The target is a DUF806 family protein from Lactobacillaceae.

Target sequence: MTAVKEMADLLTSAGIPGVDHVYDTMLPGGKHASVKTTDVLVTDVVETFDDYGSDVSTTKQRTVALNIFYGTESSANADTVEDSLVSFLSMHGWACVYSPGHTIDPDTSQLSKVMQFKNLKNRKEVE

Starting minibinder sequence: SDYRERILLNMARLRMPDGRRRFVQLFRRKRGYLLTIYDENGQPRQRRVTEDDPLYREMMWLRNQ

Computed backbone of the complex, before any changes:
Amino acid sequence: MTAVKEMADLLTSAGIPGVDHVYDTMLPGGKHASVKTTDVLVTDVVETFDDYGSDVSTTKQRTVALNIFYGTESSANADTVEDSLVSFLSMHGWACVYSPGHTIDPDTSQLSKVMQFKNLKNRKEVE
Amino acid sequence: SDYRERILLNMARLRMPDGRRRFVQLFRRKRGYLLTIYDENGQPRQRRVTEDDPLYREMMWLRNQ
Repeated sequence: MTAVKEMADLLTSAGIPGVDHVYDTMLPGGKHASVKTTDVLVTDVVETFDDYGSDVSTTKQRTVALNIFYGTESSANADTVEDSLVSFLSMHGWACVYSPGHTIDPDTSQLSKVMQFKNLKNRKEVE
Repeated sequence: SDYRERILLNMARLRMPDGRRRFVQLFRRKRGYLLTIYDENGQPRQRRVTEDDPLYREMMWLRNQ
């Protein structure tokens, strides 16, 4: 199972308040896509190498990103949703490693957020 | 319409001409393309681009590898 699919399945099962849909390929288009709901798209992030002595890496460890598109009719607080995602994923072995500023979609006026996660190594379970 | 036309084509961390690495997102829109470039402080700047844009071309080259 890919890291992207694993993350998407995990988030789908979690039922995080304020997250209406989780996708792992692309957002649906046409009449099946709505700006009214809060959608999370799970993707890989490509890491380019500029190292000295290596060409192209085919490593299987990629950063997994959450792309959050907040619904125009959602009452969800973006900070609360994002804090819930970080907390939940940390408990399931995913550390947030990048969380830049929000964007406003120039076409839909939706608030958008990207957050990047990596698997924790040698994580010790908390009882 | 309350429907969206947004496709994320690629996300990459790229070395820019000034030597600094930036996180970049490339979206396809119904008409054209949108680049979002984050600075070192995480502040986004967006610009619409065409297929002639050098950064568009680099992002698509990476996607097609």

All structures and outcomes described here were predicted by computation, and none was measured in an experiment.

Arg13Tyr, in the binder's first strand, scored far above the starting design. The arginine had formed a salt bridge with target Glu47 and a hydrogen bond to Gln116. Tyrosine gave up the salt bridge but kept the bond to Gln116, and lay against both that residue and target Val45. Elsewhere, binder Gln25 reached target Val114 and binder Pro44 reached target Gly101. A ring that covers nonpolar surface while offering a polar group probably suited this mixed patch better than a flexible, charged chain. The variant became the incumbent, the best design so far and the base for further replacements.

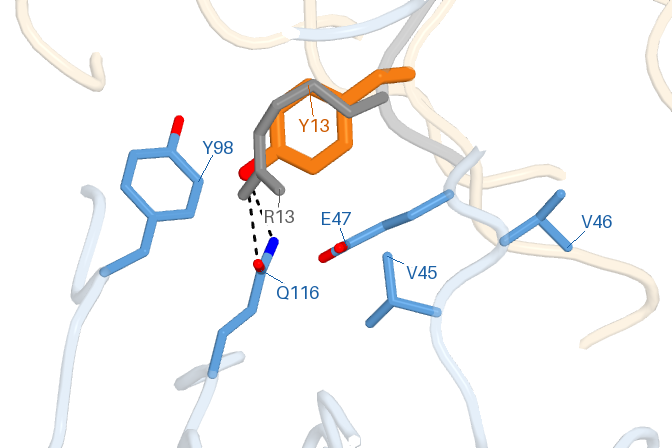
Arg13Tyr near target Val45, Glu47 and Gln116, with the old side chain in gray, the new one in orange and target residues in blue. These views use one predicted model apiece and draw its polar contacts as dashes; some don't hold up in repeat predictions, and the text doesn't count them.

Thr36Ser, in the binder's third strand, scored far below the incumbent. Threonine had only grazed target Thr103, and serine made no lasting contact. The binder also shifted on the target, and its Gln25 left target Val114. So slight a contact hardly explains the drop; threonine's branched side chain, which favors strand geometry, may have helped hold the sheet in shape.

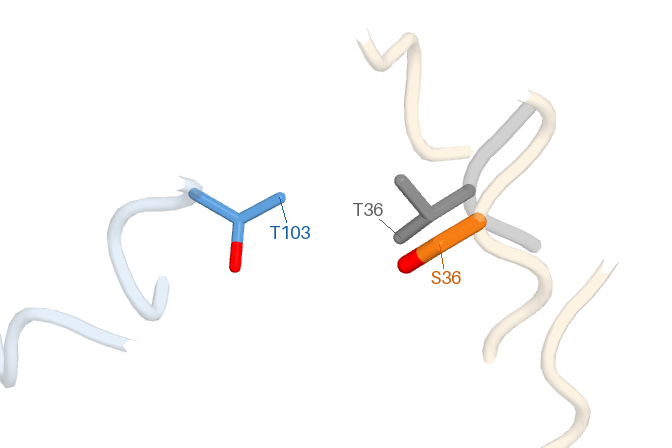
Thr36Ser beside target Thr103.

With Arg4Gly, in a loop near the binder's N-terminus, predicted binding was much weaker. Neither residue held a steady contact with the target, although binder Gln25 again lost target Val114. The local contacts leave the result unexplained, but glycine may have made the segment too flexible.

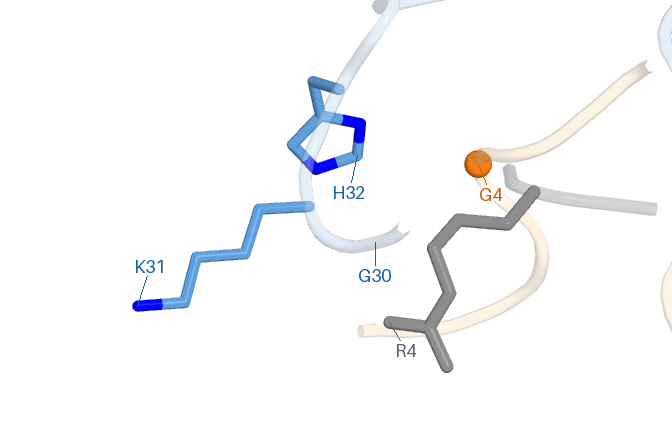
Arg4Gly near target Gly30, Lys31 and His32.

Arg6Lys, in the same loop, scored about level with the incumbent and was not adopted. Arginine had rested against target Phe69, with a salt bridge to Asp105 and a hydrogen bond to Gln110. Lysine kept only the Phe69 contact, while binder Arg15 gained a salt bridge to target Asp50. The polar bonds at position 6 therefore looked dispensable, at least with a long, positive side chain still against the aromatic ring.

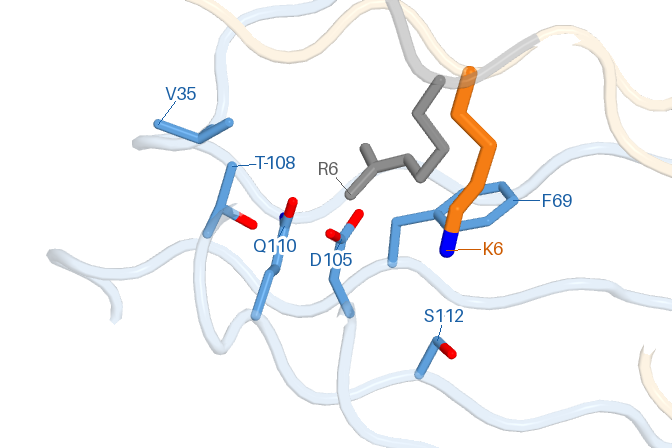
Arg6Lys with target Phe69, Asp105 and Gln110.

Tyr38Met put the design far below the incumbent. From the binder's third strand, tyrosine had covered target Pro100 and Val114. With methionine the binder could not be placed reliably, so no new contacts could be read. Flat aromatic rings stack well against proline, and a narrow, flexible chain was probably a poor substitute despite being hydrophobic.

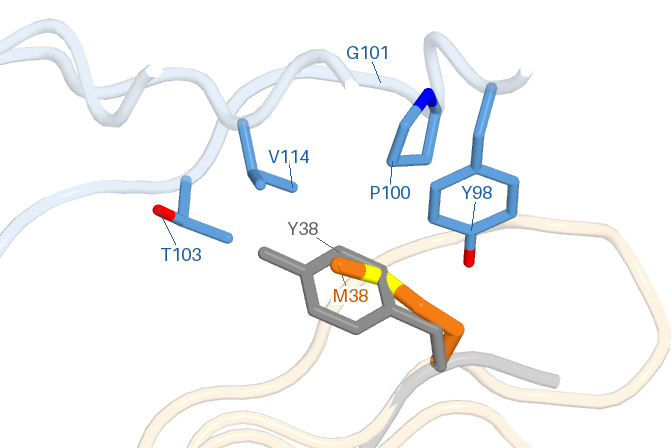
Tyr38Met with target Tyr98, Pro100 and Val114.

The Asn10Trp variant, changed in the binder's first strand, was predicted to bind more weakly. Asparagine had only brushed target Val46, whereas tryptophan leaned on it. The binder's N-terminal residues also gained contacts, including a salt bridge from Arg4 to target Asp39. However, binder Met11 lost its backbone hydrogen bond with target Val46, suggesting that the large ring added surface at the expense of backbone pairing.

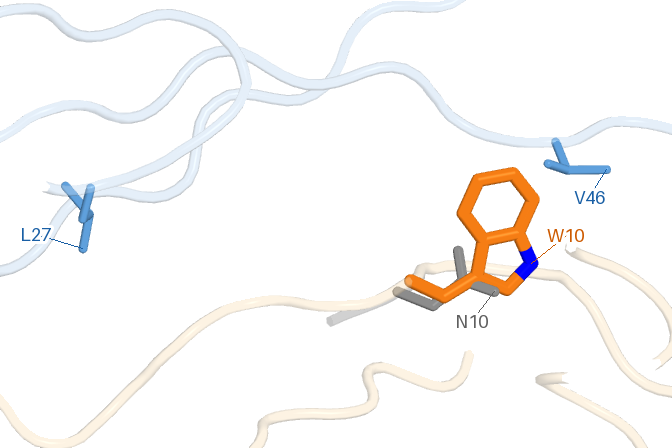
Asn10Trp near target Leu27 and Val46.

Thr36Gln scored far below the incumbent. In place of threonine's marginal contact with target Thr103, the longer glutamine gave no dependable binding arrangement at all. Both a smaller and a larger polar residue had now fared badly here. Neither branches next to the backbone as threonine does, which supported a structural role for that shape.

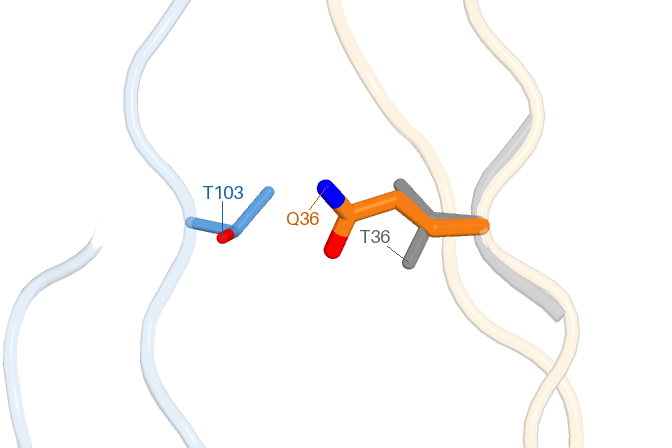
Thr36Gln, laid onto the earlier design's pose, beside target Thr103.

For Met11His, in the binder's first strand, the prediction was much weaker binding. Methionine had reached target Ala65 while its backbone paired with Val46. Histidine lost both interactions, instead touching target Val45 and hydrogen bonding to Thr43 and the backbone of Asp44. These new bonds evidently did not compensate, perhaps because a stiff, polar ring could not fit the nonpolar space by Ala65 while preserving the backbone pairing.

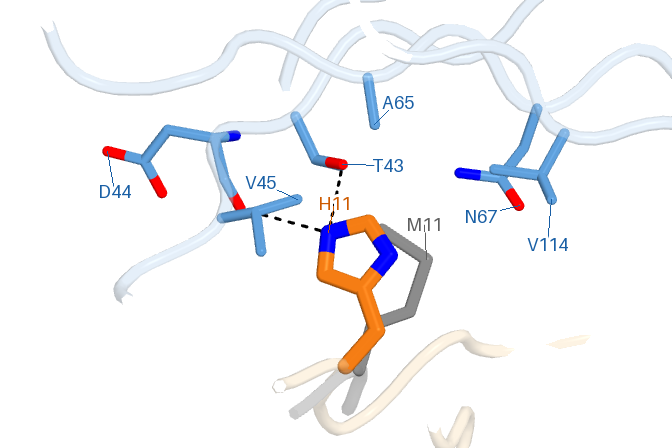
Met11His among target Thr43, Asp44, Val45 and Ala65.

Arg6Pro fell far below the incumbent. Arginine had engaged target Phe69, Asp105 and Gln110, but the proline variant's position on the target was uncertain. Since lysine had done without the polar bonds, their removal was an unlikely sole cause. Proline probably lacked the reach to Phe69, or forced an unsuitable bend on the binder's loop.

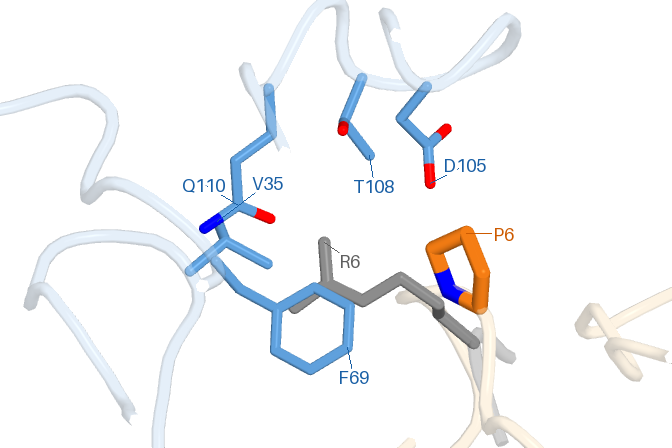
Arg6Pro, laid onto the earlier design's pose, with target Phe69, Asp105 and Gln110.

Phe23Tyr, in the binder's second strand, was predicted to bind far more weakly. Phenylalanine had nestled among target Tyr98, Val114 and Gln116, and with tyrosine no trustworthy complex emerged. The only chemical difference was a hydroxyl, which may have been crowded or buried without a hydrogen bonding partner.

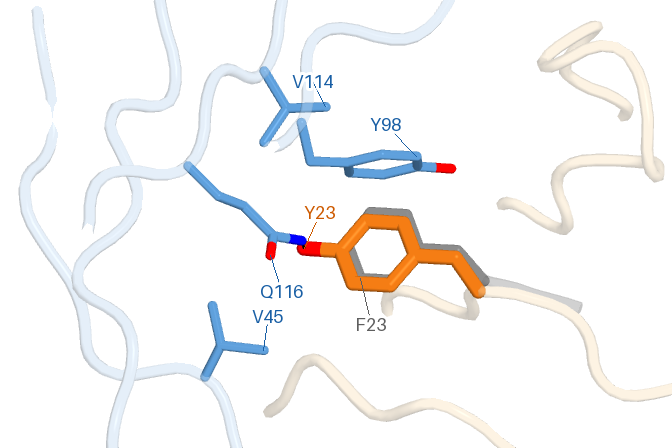
Phe23Tyr among target Val45, Tyr98, Val114 and Gln116.

Leu34Val scored below the incumbent. Both side chains reached from the binder's third strand to Pro106 in a target loop, and the variant even added contacts, from binder Arg4 to target Ala33 and Val35 and from binder Phe23 to target Val45. The contacts did not account for the decline, though the shorter valine may have covered the proline less fully.

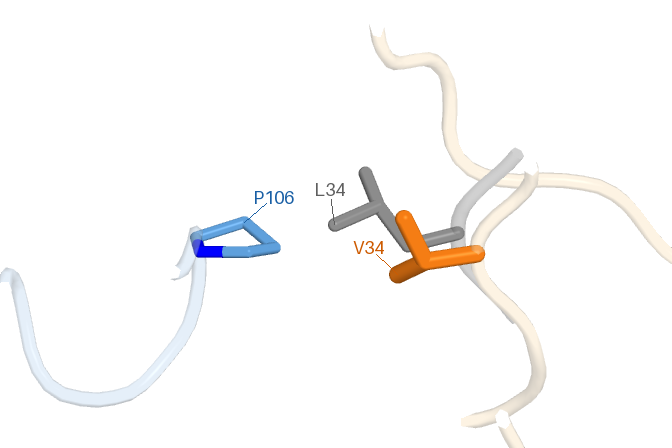
Leu34Val beside target Pro106.

Pro44Asp, in the binder's fourth strand, came in far below the incumbent. Proline had fitted against target Gly101 and Thr103, while aspartate left the docking unresolved. A compact, nonpolar ring plausibly suited this close approach, where a carboxylate would have to shed water with no positive partner evident.

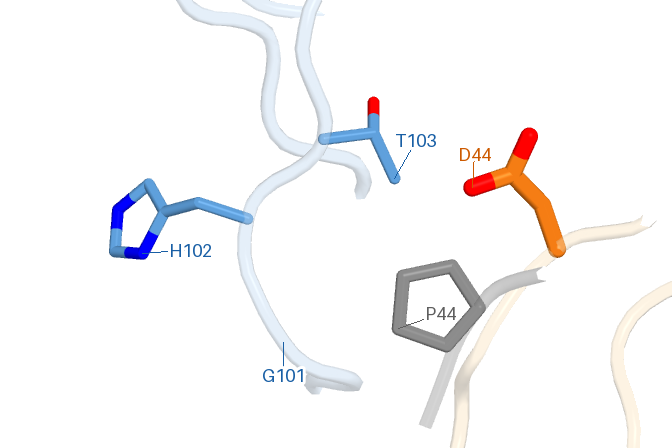
Pro44Asp with target Gly101, His102 and Thr103.

Predicted binding was also much weaker with Gln46Ser, farther along that binder strand. Glutamine had lain against target Thr103, and serine no longer held any contact, presumably being too short. Gains elsewhere, between binder Arg4 and target Asp39, binder Ile7 and target Met26, and binder Leu8 and target Thr43, did not offset the change.

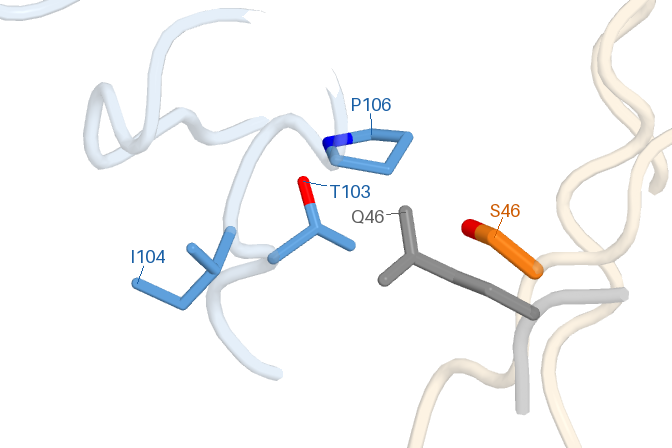
Gln46Ser near target Thr103, Ile104 and Pro106.

Asp39Leu, in the binder's third strand, left the score essentially unchanged, and the incumbent stayed. Either residue only skimmed target Tyr98. Binder Phe23 gained target Val45, while binder Arg6 lost its salt bridge to target Asp105. Exchanging a charge for a hydrophobic group probably mattered little because the position lay at the fringe of the interface.

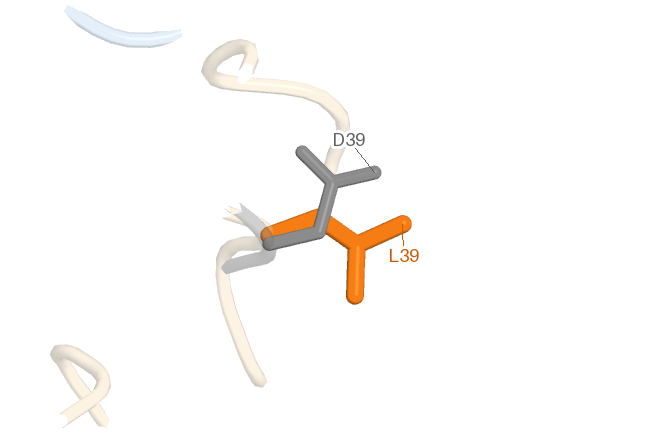
Asp39Leu, with no target residue close enough to be drawn.

The Asn10Asp variant scored below the incumbent. Aspartate lost asparagine's faint contact with target Val46. Binder Asp2 picked up interactions with target Val35 and Lys36, but binder Arg29 lost its salt bridge to target Asp105. The added charge may have been unwelcome near the target's acidic Asp44 and Glu47. Together with the tryptophan result, this suggested that a small, neutral residue suited position 10.

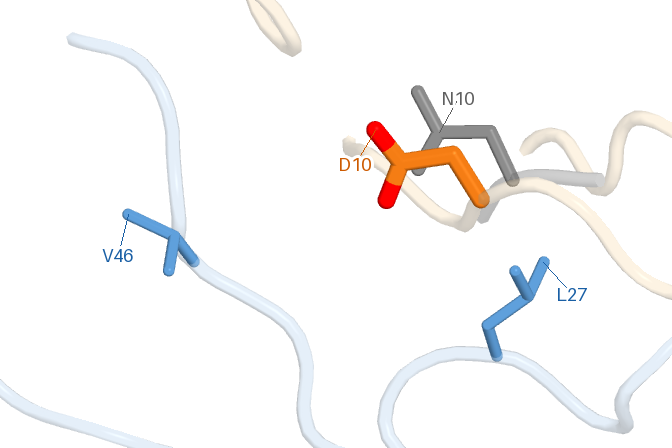
Asn10Asp near target Leu27 and Val46.

Leu8Trp, in the binder's first strand, was predicted to bind more tightly and became the incumbent, carrying Tyr13 with it. Leucine had touched target Leu41, whereas tryptophan spanned Thr25 in a target loop and Thr43 in a target strand. Binder Arg6 also gained target Leu27, and binder Met11 gained target Thr43 and Val45. The broad indole ring likely filled a space that leucine could not, helping its neighbors settle against the target.

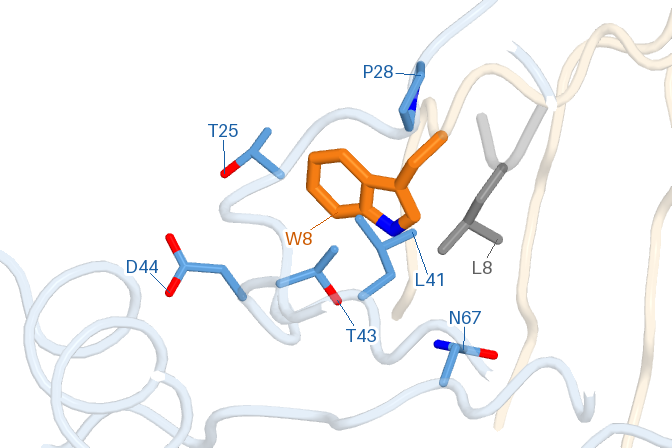
Leu8Trp with target Thr25, Leu41 and Thr43.

Tyr13His scored about the same as this new incumbent and was not carried forward. Tyrosine had lain against target Val45 and Gln116, with backbone hydrogen bonds involving Val46 and Thr48. Histidine met target Tyr98 instead and retained only the hydrogen bond to Gln116. Binder Met11 also lost target Thr43, and binder Gln25 lost target Val114. Arginine had made the Gln116 bond too, so the advantage shared by tyrosine and histidine probably came from having an aromatic ring.

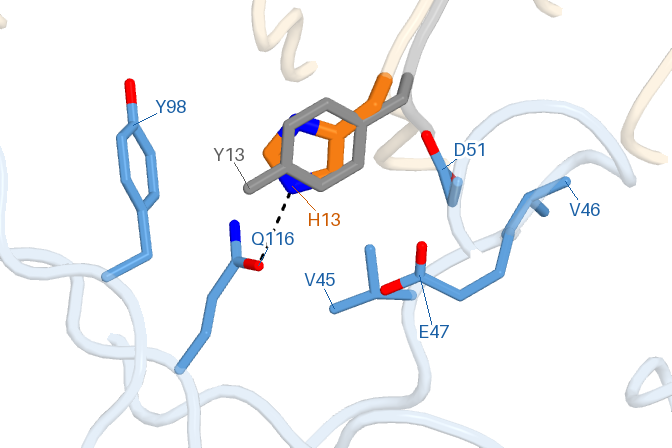
Tyr13His with target Val45, Tyr98 and Gln116.

Arg29Leu, in a binder loop, was predicted to bind much more weakly. Arginine had formed salt bridges with target Asp105 and Asp107, while leucine touched only the intervening Pro106. Binder Arg6 lost target Leu27 and Gln110, and binder Trp8 lost target Thr25, although binder Arg4 gained a salt bridge to target Asp39. The charge pairing at this acidic turn seemed to steady a wider part of the interface.

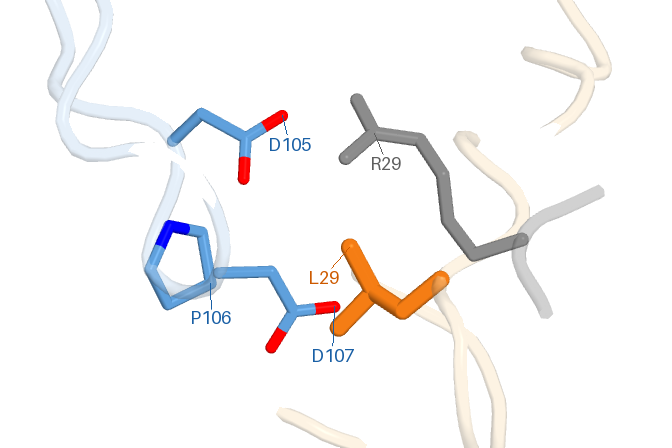
Arg29Leu with target Asp105, Pro106 and Asp107.

The best design overall was Leu8Trp + Arg13Tyr, which scored far above the start and had a confidently predicted interface.

Final minibinder sequence: SDYRERIWLNMAYLRMPDGRRRFVQLFRRKRGYLLTIYDENGQPRQRRVTEDDPLYREMMWLRNQ

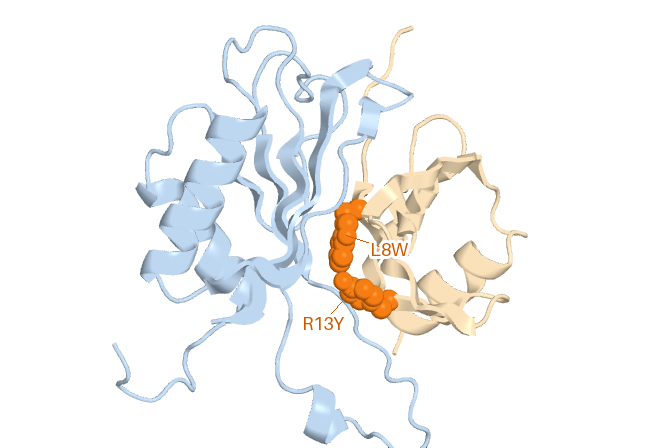
The whole final complex, with the target in pale blue, the binder in pale orange and the side chains that differ from the start as orange spheres.

Against this target, the predictions favored a binder whose first strand paired with the backbone at target Val46 and presented well-fitted side chains. These were a large aromatic at position 8 across target Thr25 and Thr43, a flexible, nonpolar methionine at 11 reaching target Ala65, and a hydrogen bonding ring, tyrosine or histidine, at 13 beside target Gln116. The target patch around Tyr98, Pro100 and Val114 was best served by binder Phe23 and Tyr38. Binder Pro44 and Gln46 covered target Thr103, and binder Leu34 covered target Pro106. Positive charge was favored at binder position 29, facing target Asp105 and Asp107, while either arginine or lysine served at 6, against target Phe69.

The predictions disfavored polar groups added at binder positions 11, 23 and 44, shorter side chains at 34 and 46, loss of the ring at 38 or the charge at 29, proline at 6, and bulk or negative charge at 10. They also favored keeping binder Arg4 and Thr36 despite their scant contact with the target, whereas position 39 tolerated a very different residue. Extra contacts alone were a poor guide, since several variants gained them and still scored below the incumbent.